The target is a GIY-YIG nuclease family protein from Bacillaceae.

Target sequence: MYGWLVTDAMIKSSDVGKKGWRTGLPDRGIYRFYNSDGELLYIGWSTVLLERILEHIRGRSSNSKEFHHEISTILITAAKNFDNVFKYNKNVDDVEKLMVRALNPKYNKVFKKGYSNKRKPWK

Starting nanobody (VHH), numbered sequentially rather than by an antibody scheme: QVQLVESGGGLVQAGGSLRLSCAASGFTISSASAYWYRQAPGKEREWVAAIYRRKDEKRYADSVKGRFTISRDNAKNTVYLQMNSLKPEDTAVYYCNVLGFAGDVPLQEYWGQGTQVTVSA

Predicted starting complex, target first:
Amino acid sequence: MYGWLVTDAMIKSSDVGKKGWRTGLPDRGIYRFYNSDGELLYIGWSTVLLERILEHIRGRSSNSKEFHHEISTILITAAKNFDNVFKYNKNVDDVEKLMVRALNPKYNKVFKKGYSNKRKPWK
Amino acid sequence: QVQLVESGGGLVQAGGSLRLSCAASGFTISSASAYWYRQAPGKEREWVAAIYRRKDEKRYADSVKGRFTISRDNAKNTVYLQMNSLKPEDTAVYYCNVLGFAGDVPLQEYWGQGTQVTVSA
């Protein structure tokens, strides 16, 4: 069973950036963005997860420029949930690739079924 | 006690039909979004269908369009996947996934344990 089945936190986009919003949240892992209807918009990975989420919500990321206004719900899976799945060859692309292919988010362009991966989805 | 329980899987010949059920207890699916995924042996889990919490909008993977229908029965607190014209390629464990809300407030993500569907040639 892959670690992405674990949800460590679920927060509203409207809470991002408010005083204390980072408290208790993991800062390394996978995030999933859903709109207010529950449609999965985007999946990403980050080692500075909370800063990356803030960039997306504020429209400061080219990866979410088209949809950042739609983001309503954010699900977080902490990196610790993946360490046992991806041994010494572990790569953020492998975890993200598996989740993007499995969940088919609306706006991810890389790692879609049939896509040859040459690009990391986050930096 | 919050649970999702899938049922309705089984062995069926190609061209046959099955209806999968995903029964929720401990929360109400009427304001939830629901999804079906499947995983064949040795393969990655893949998305099959979704029904969204508002407007009852539905989406399907290309491989199942026209053959599968997702629906919801709020009185029974259950999501269904009607599978028609089944092919051996549809053989997999099918998983129900639900994202629950109270109004616009996200509550919890739930996964079922899966139900096996086997389609013989």

All structures and outcomes here come from computed predictions of the interface, not from measurements.

## Candidate 1: positions 52 and 99

The binder receives two substitutions, Y to Q at position 52 in CDR2 and L to I at position 99 in CDR3. In the starting design, which is the first incumbent, Y52 lies against the target loop D37, G38 and E39, while L99 contacts target M10, Y34 and L75. Predicted affinity is much lower, and neither change is kept. No reliable binding pose emerges. Losing the aromatic face or moving the aliphatic branch nearer the backbone could spoil the fit, but the two effects cannot be separated.

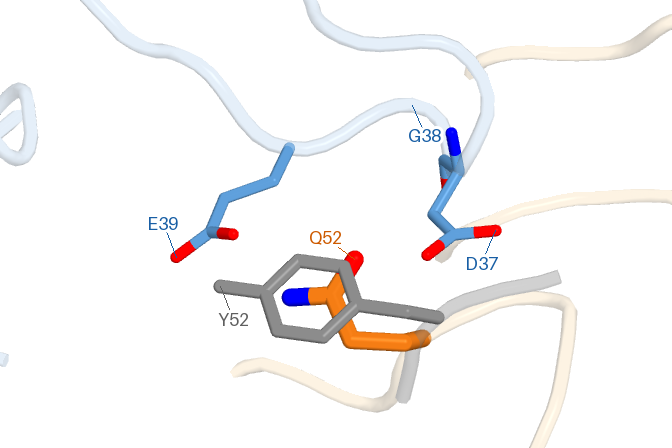
Y to Q at position 52, with the old side chain in gray, the new one in orange, and target D37, G38 and E39 in blue. Here and below, any dashes link polar atoms that lie close in one sampled model; the text follows the consensus of the predictions, so the two can differ.

## Candidate 2: position 33

The substitution is S to H at position 33 in CDR1, where serine hydrogen-bonds to the backbone of target D37. This candidate ranks lower than the incumbent and is dropped. Its placement on the target is uncertain, but an imidazole ring is probably too large to stand in for a hydroxyl so close to the loop.

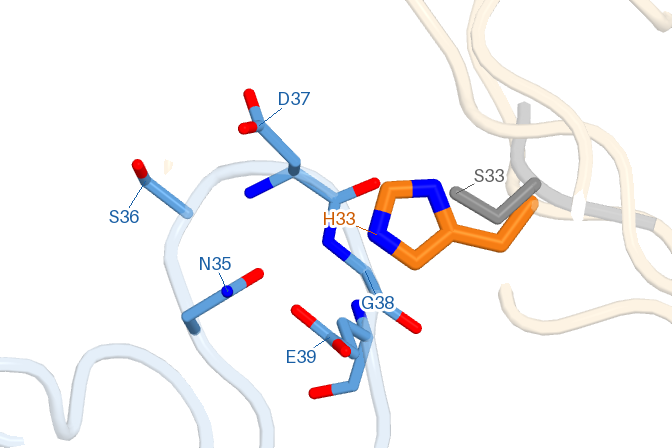
S to H at position 33, overlaid on the incumbent's pose beside target residues N35 through E39.

## Candidate 3: position 109

In CDR3, E to L at position 109 replaces a glutamate that hydrogen-bonds to target T7, forms a salt bridge with target R32 and rests against target L75. The result is a far lower predicted affinity, so the incumbent stands. The new contacts cannot be assigned with confidence. Leucine could in principle preserve the nonpolar contact, which suggests that the polar interactions of the carboxylate are what matter here.

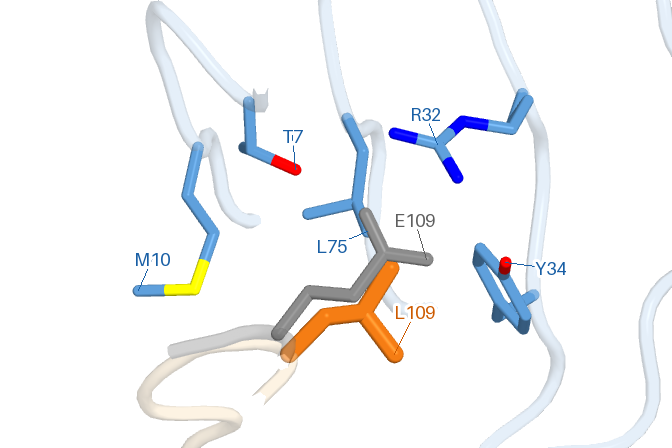
E to L at position 109, shown with target T7, M10, R32, Y34 and L75.

## Candidate 4: positions 107 and 109

This candidate combines L to W at position 107 with E to W at position 109, both in CDR3. Binder L107 only grazes target M10, whereas E109 engages target T7, R32 and L75. The pair ranks much lower and is discarded. The complex has no well-defined arrangement. Loss of the glutamate may be explanation enough, given candidate 3, although two indole rings could also crowd the target's strands.

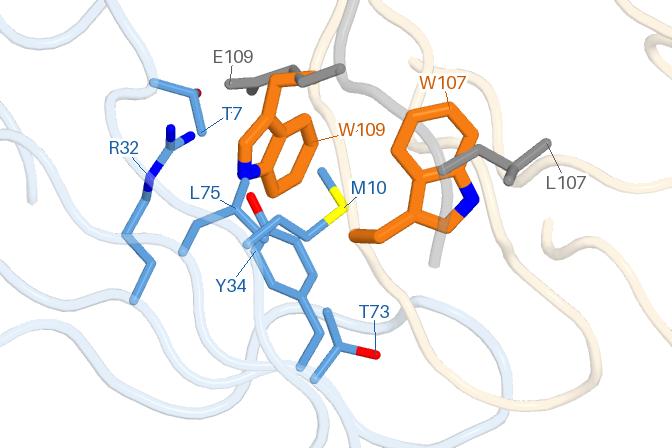
L to W at position 107 and E to W at position 109, overlaid on the incumbent's pose near target T7, M10, R32 and L75.

## Candidate 5: position 33

S to R at position 33 puts a long, positively charged side chain in place of the serine bonded to the backbone of target D37. Predicted affinity is far lower, and serine stays. No dependable pose is obtained. Although target D37 and E39 offer complementary charges, this position probably sits too near the loop for arginine to fit and use them.

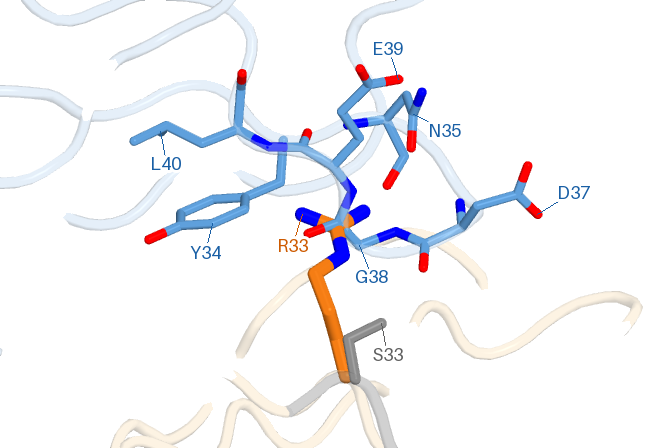
S to R at position 33, superposed on the incumbent's pose with target residues including D37, G38 and E39.

## Candidate 6: positions 35 and 109

Y to K at position 35 in CDR1 accompanies E to G at position 109. The tyrosine hydrogen-bonds to the backbone of target G38, and the glutamate contacts target T7, R32 and L75. Together they rank far lower than the incumbent, which is retained. The binding geometry is unresolved. Glycine removes the glutamate's side-chain interactions and may loosen CDR3, while the lysine's share of the decline is unknown.

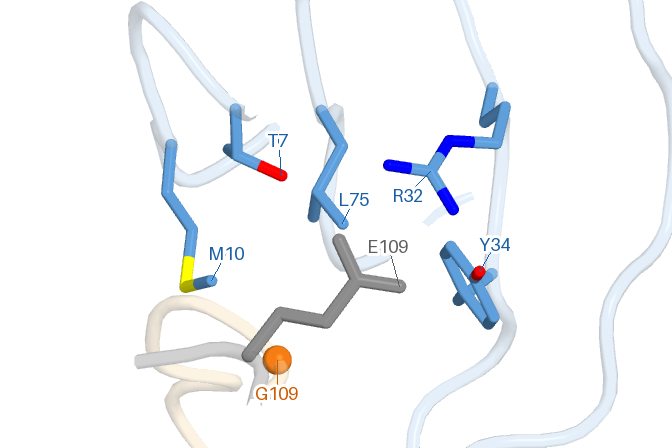
E to G at position 109, placed on the incumbent's pose among target T7, M10, R32, Y34 and L75.

## Candidate 7: position 35

Here Y to E at position 35 is the only substitution, replacing the tyrosine that reaches the backbone of target G38. The candidate has a much lower predicted affinity and is set aside. It yields no trustworthy contacts to inspect. One plausible cause is repulsion, since the new carboxylate would lie near a target loop that already carries the acidic D37 and E39.

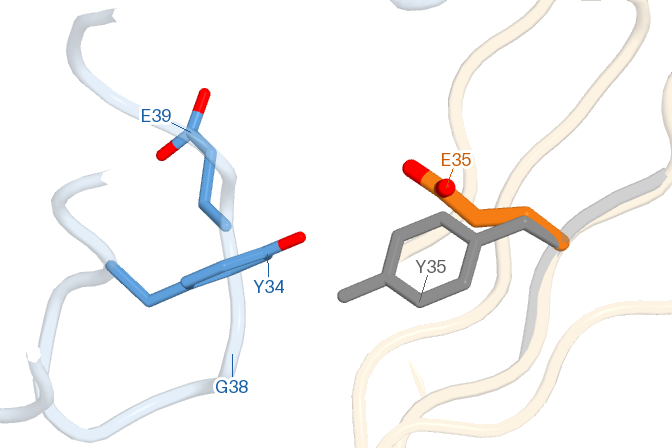
Y to E at position 35, overlaid on the incumbent's pose next to target Y34, G38 and E39.

## Candidate 8: position 106

P to E at position 106 alters a CDR3 proline that sits against the target strand residues M10, K12 and T73. Predicted affinity is essentially unchanged, and the incumbent keeps its place. The glutamate retains only the contact with M10. Binder Y35 gains a hydrogen bond to the backbone of target L40, and binder L107 meets target T73. Meanwhile, binder L99 leaves target M10 and L75, and binder W111 leaves target W4. These gains and losses may roughly cancel, and the proline ring appears dispensable.

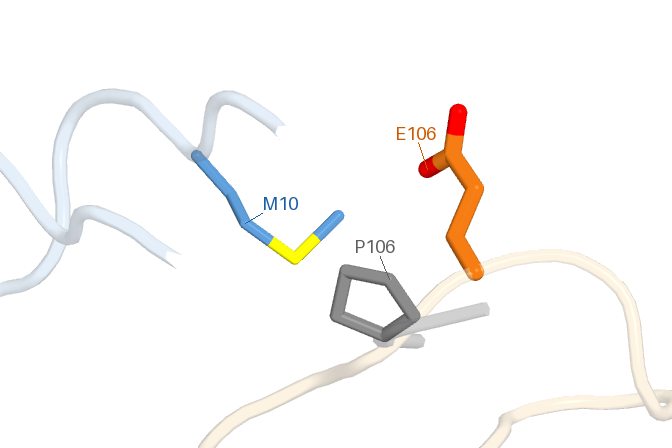
P to E at position 106 beside target M10, with the incumbent superposed on the new pose.

## Candidate 9: position 33

With S to F at position 33, an aromatic ring replaces the hydroxyl that bonds to the backbone of target D37. The design ranks much lower and is not adopted. It cannot be placed reliably on the target. Phenylalanine adds bulk and has no side-chain group to restore the hydrogen bond, both likely drawbacks against this polar loop.

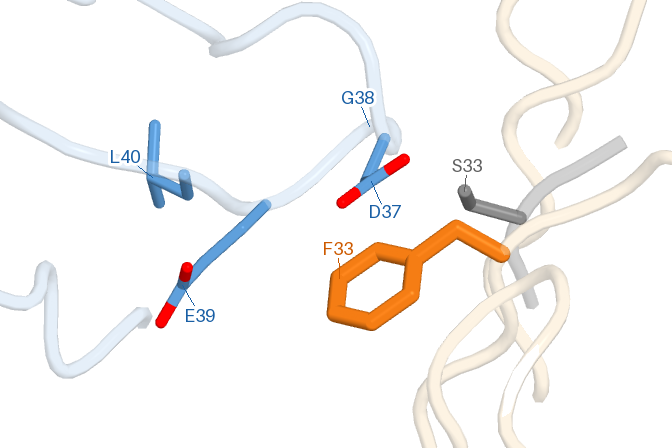
S to F at position 33, shown with target D37, G38, E39 and L40.

## Candidate 10: positions 53 and 106

R to Y at position 53 in CDR2 is paired with P to E at position 106. Binder R53 hydrogen-bonds to the backbone of target S36, lies against target D37 and shares a main-chain hydrogen bond with it. The proline touches target M10, K12 and T73. Predicted affinity is far lower, leaving the incumbent in place. No convincing pose is found. Because the change at 106 is about neutral alone, suspicion falls on position 53, where tyrosine removes a positive charge beside the acidic loop, though a joint effect remains possible.

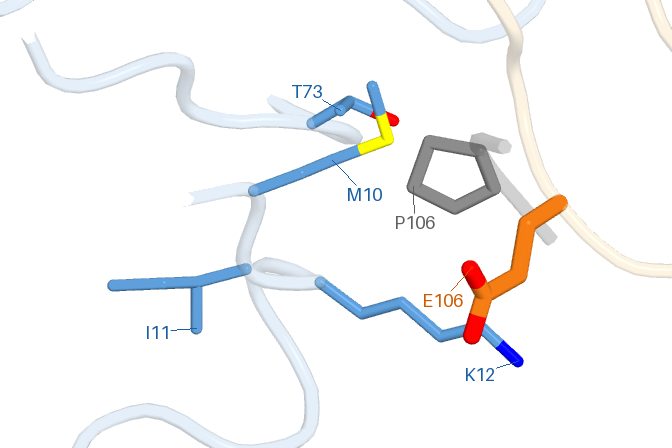
P to E at position 106, shown with target M10, I11, K12 and T73.

## Candidate 11: positions 99 and 107

Two CDR3 leucines change, through L to N at position 99 and L to W at position 107. The first nestles against target M10, Y34 and L75, and the second just brushes M10. This combination ranks far lower and is dropped. Its interface is too uncertain to describe. A polar amide may suit the hydrophobic patch poorly, or the tryptophan may be obstructive, but neither is tested alone.

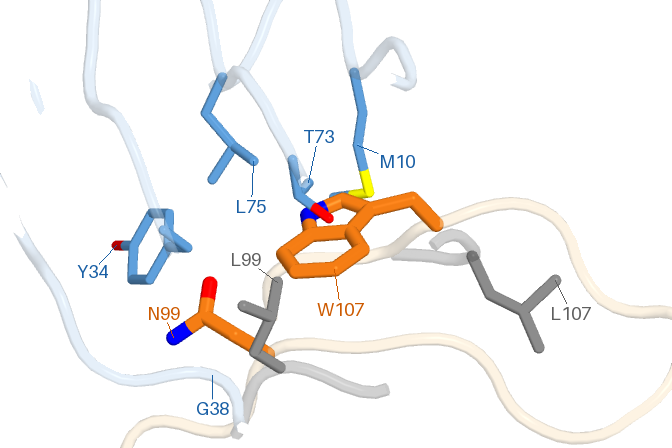
L to N at position 99 and L to W at position 107, overlaid on the incumbent's pose near target M10, Y34, T73 and L75.

## Candidate 12: position 99

L to W at position 99 enlarges the side chain facing target M10, Y34 and L75 while keeping it hydrophobic. Relative to the incumbent, predicted affinity is much lower, so leucine remains. The prediction does not settle on a binding mode. Hydrophobicity alone appears insufficient, and the space that accepts leucine is probably too tight for an indole.

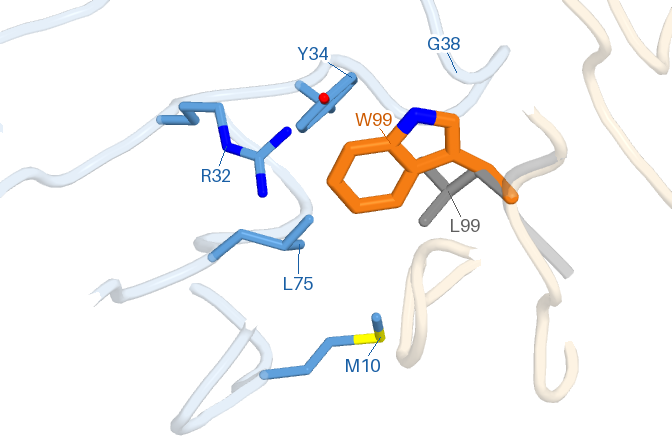
L to W at position 99, set on the incumbent's pose with target M10, R32, Y34, G38 and L75.

## Candidate 13: position 33

S to L at position 33 exchanges the serine bonded to the backbone of target D37 for a branched aliphatic residue. It ranks far lower and is not carried forward. Its contacts cannot be read with any certainty. Histidine, arginine, phenylalanine and leucine differ widely in chemistry but are all larger than serine, so limited room is the simplest shared explanation.

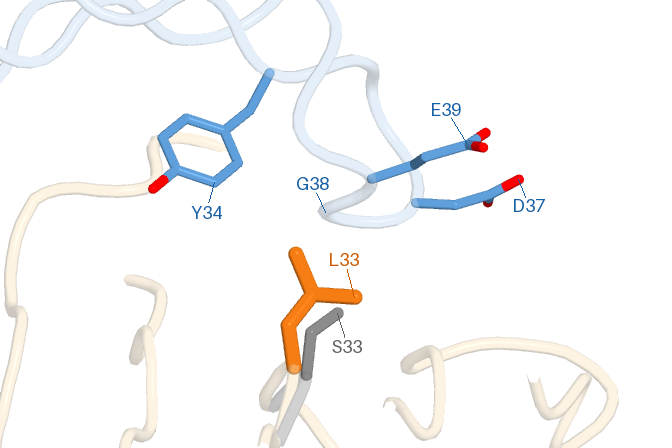
S to L at position 33, superposed on the incumbent's pose beside target Y34, D37, G38 and E39.

## Candidate 14: positions 35 and 57

Y to N at position 35 in CDR1 comes with E to R at position 57 in CDR2. The tyrosine hydrogen-bonds to the backbone of target G38, while the glutamate has no persistent contact with the target. Predicted affinity is much higher, and this candidate becomes the incumbent with both substitutions.

Binder R57 forms salt bridges with target D37 and E39, whereas binder N35 makes no lasting contact. The hydrogen bond from binder S33 moves from the backbone of target D37 to that of G38. In the binder framework, Q39 touches and hydrogen-bonds to target Y2, and W111 loses contact with target W4. Charge reversal at 57 is an attractive explanation, since it turns possible repulsion from the acidic loop into attraction. However, the smaller residue at 35 may also help the surfaces settle together, and no variant isolates either change.

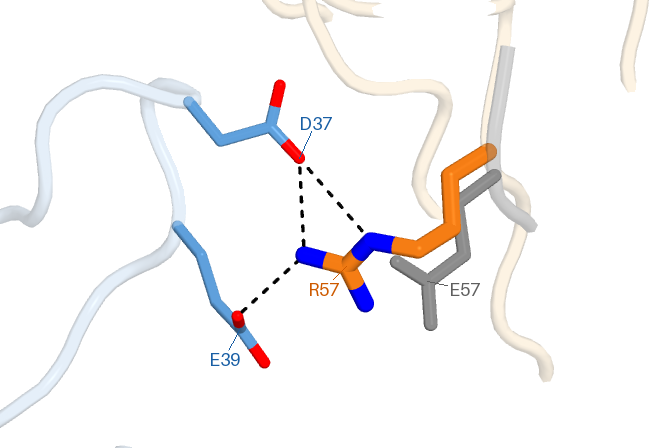
E to R at position 57, shown with target D37 and E39.

## Candidate 15: position 107

On the new incumbent, L to T at position 107 places a smaller, more polar residue where leucine only skims target M10. The candidate ranks higher and takes over as incumbent. Threonine touches M10 just as lightly. Elsewhere, binder R45 gains contact with target W4, and binder Q39 loses its interactions with target Y2. The local contacts do not explain the gain, although threonine may better suit a position that the target hardly covers.

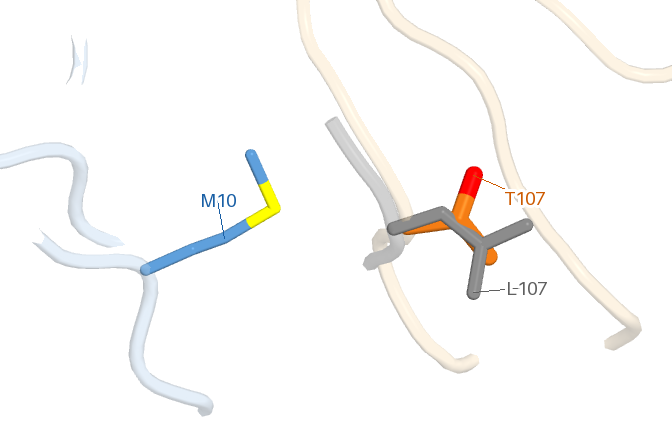
L to T at position 107, shown beside target M10.

## Candidate 16: position 52

Y to F at position 52 removes the hydroxyl from the CDR2 ring lying across target D37, G38 and E39. The ranking is about level with the incumbent's, and tyrosine is retained. Phenylalanine covers the same loop residues, while binder Q113 gains contact with target Y2 and binder P106 loses target K12. The ring, rather than its hydroxyl, therefore seems to provide the useful interaction, perhaps because target G38 has no side chain to keep it off the backbone.

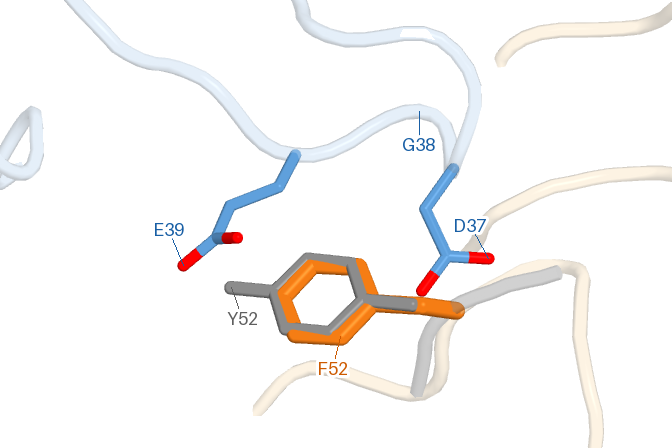
Y to F at position 52, shown with target D37, G38 and E39.

## Candidate 17: position 105

In CDR3, V to Y at position 105 replaces a compact side chain that leans on target K12. A lower predicted affinity follows, and the incumbent is unchanged. Tyrosine still contacts K12 and gains no new partner, so the contacts offer no clear cause. The beta-branched valine may support the local conformation of CDR3 better.

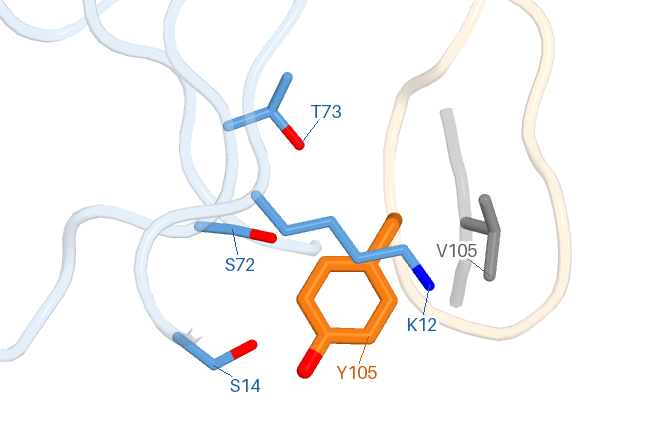
V to Y at position 105, shown with target K12, S14, S72 and T73.

## Candidate 18: position 106

P to I at position 106 introduces a branched hydrophobic residue where proline meets target M10, K12 and T73. This design ranks higher than the incumbent and replaces it.

Isoleucine keeps target M10 and T73, gives up K12 and reaches Y34, and a backbone hydrogen bond now links it to T73. Binder S33 returns from target G38 to the backbone of D37. In the binder framework, Y37 gains target L5 and E46 gains target A102, while R45 loses target W4. Unlike proline, isoleucine has a backbone NH available for bonding, but so does the glutamate that brings no benefit in candidate 8, albeit in an earlier background. The gain thus probably depends on a nonpolar side chain that fits against target M10 and Y34 and may hold the backbone in place.

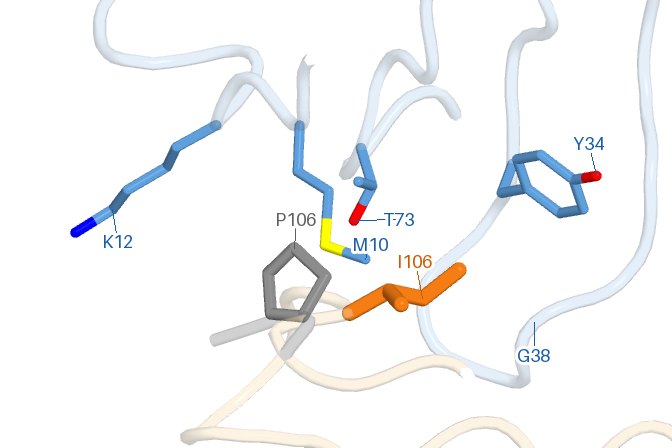
P to I at position 106, shown with target M10, K12, Y34, G38 and T73.

## Final design

Candidate 18 is the best design overall, with a predicted affinity far higher than that of the starting nanobody and a confidently modelled interface. It carries Y to N at position 35, E to R at position 57, P to I at position 106 and L to T at position 107.

Final sequence: QVQLVESGGGLVQAGGSLRLSCAASGFTISSASANWYRQAPGKEREWVAAIYRRKDRKRYADSVKGRFTISRDNAKNTVYLQMNSLKPEDTAVYYCNVLGFAGDVITQEYWGQGTQVTVSA

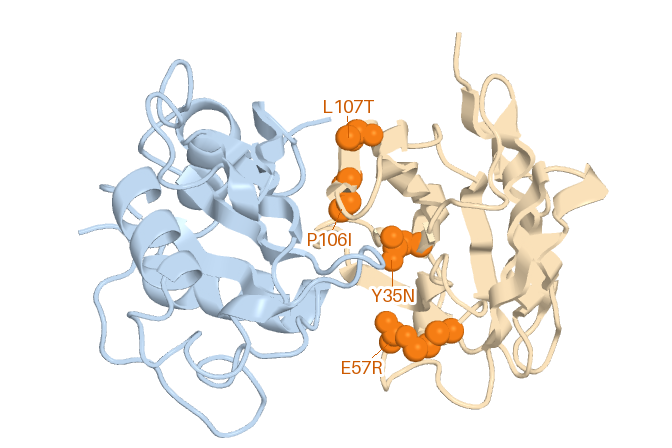
The final complex, with the target in pale blue, the binder in pale orange and the side chains that differ from the start as orange spheres.

## What the predictions favor

At the target's acidic loop, S36 through E39, the predictions favor positive charge supplied by CDR2. Binder R57 pairs with target D37 and E39, binder R54 pairs with D37, and both R53 and R54 hydrogen-bond to target S36. They are joined by an aromatic ring at binder position 52, either tyrosine or phenylalanine, and a small serine at 33.

Along the target's strands, the preference is for medium-sized aliphatic residues in CDR3: valine at 105 against target K12 and T73, and isoleucine at 106 against target M10, Y34 and T73. Leucine is favored at 99, where it ends up against target G38, and threonine is preferred to leucine at the peripheral position 107. Glutamate is favored at 109, which keeps its hydrogen bond to target T7, although the initial salt bridge with target R32 is absent from the final model.

The binder framework also carries part of the interface, with W47 against target A102, L103 and N104, Y37 against target L5 and L103, and W111 against target M1 and L5. No alternatives to these aromatic residues are tested.

The predictions argue against bulky residues at binder position 33, an acidic residue at 35, large aromatic rings at 99 or 105, removal of the glutamate at 109 and, less certainly, loss of the arginine at 53.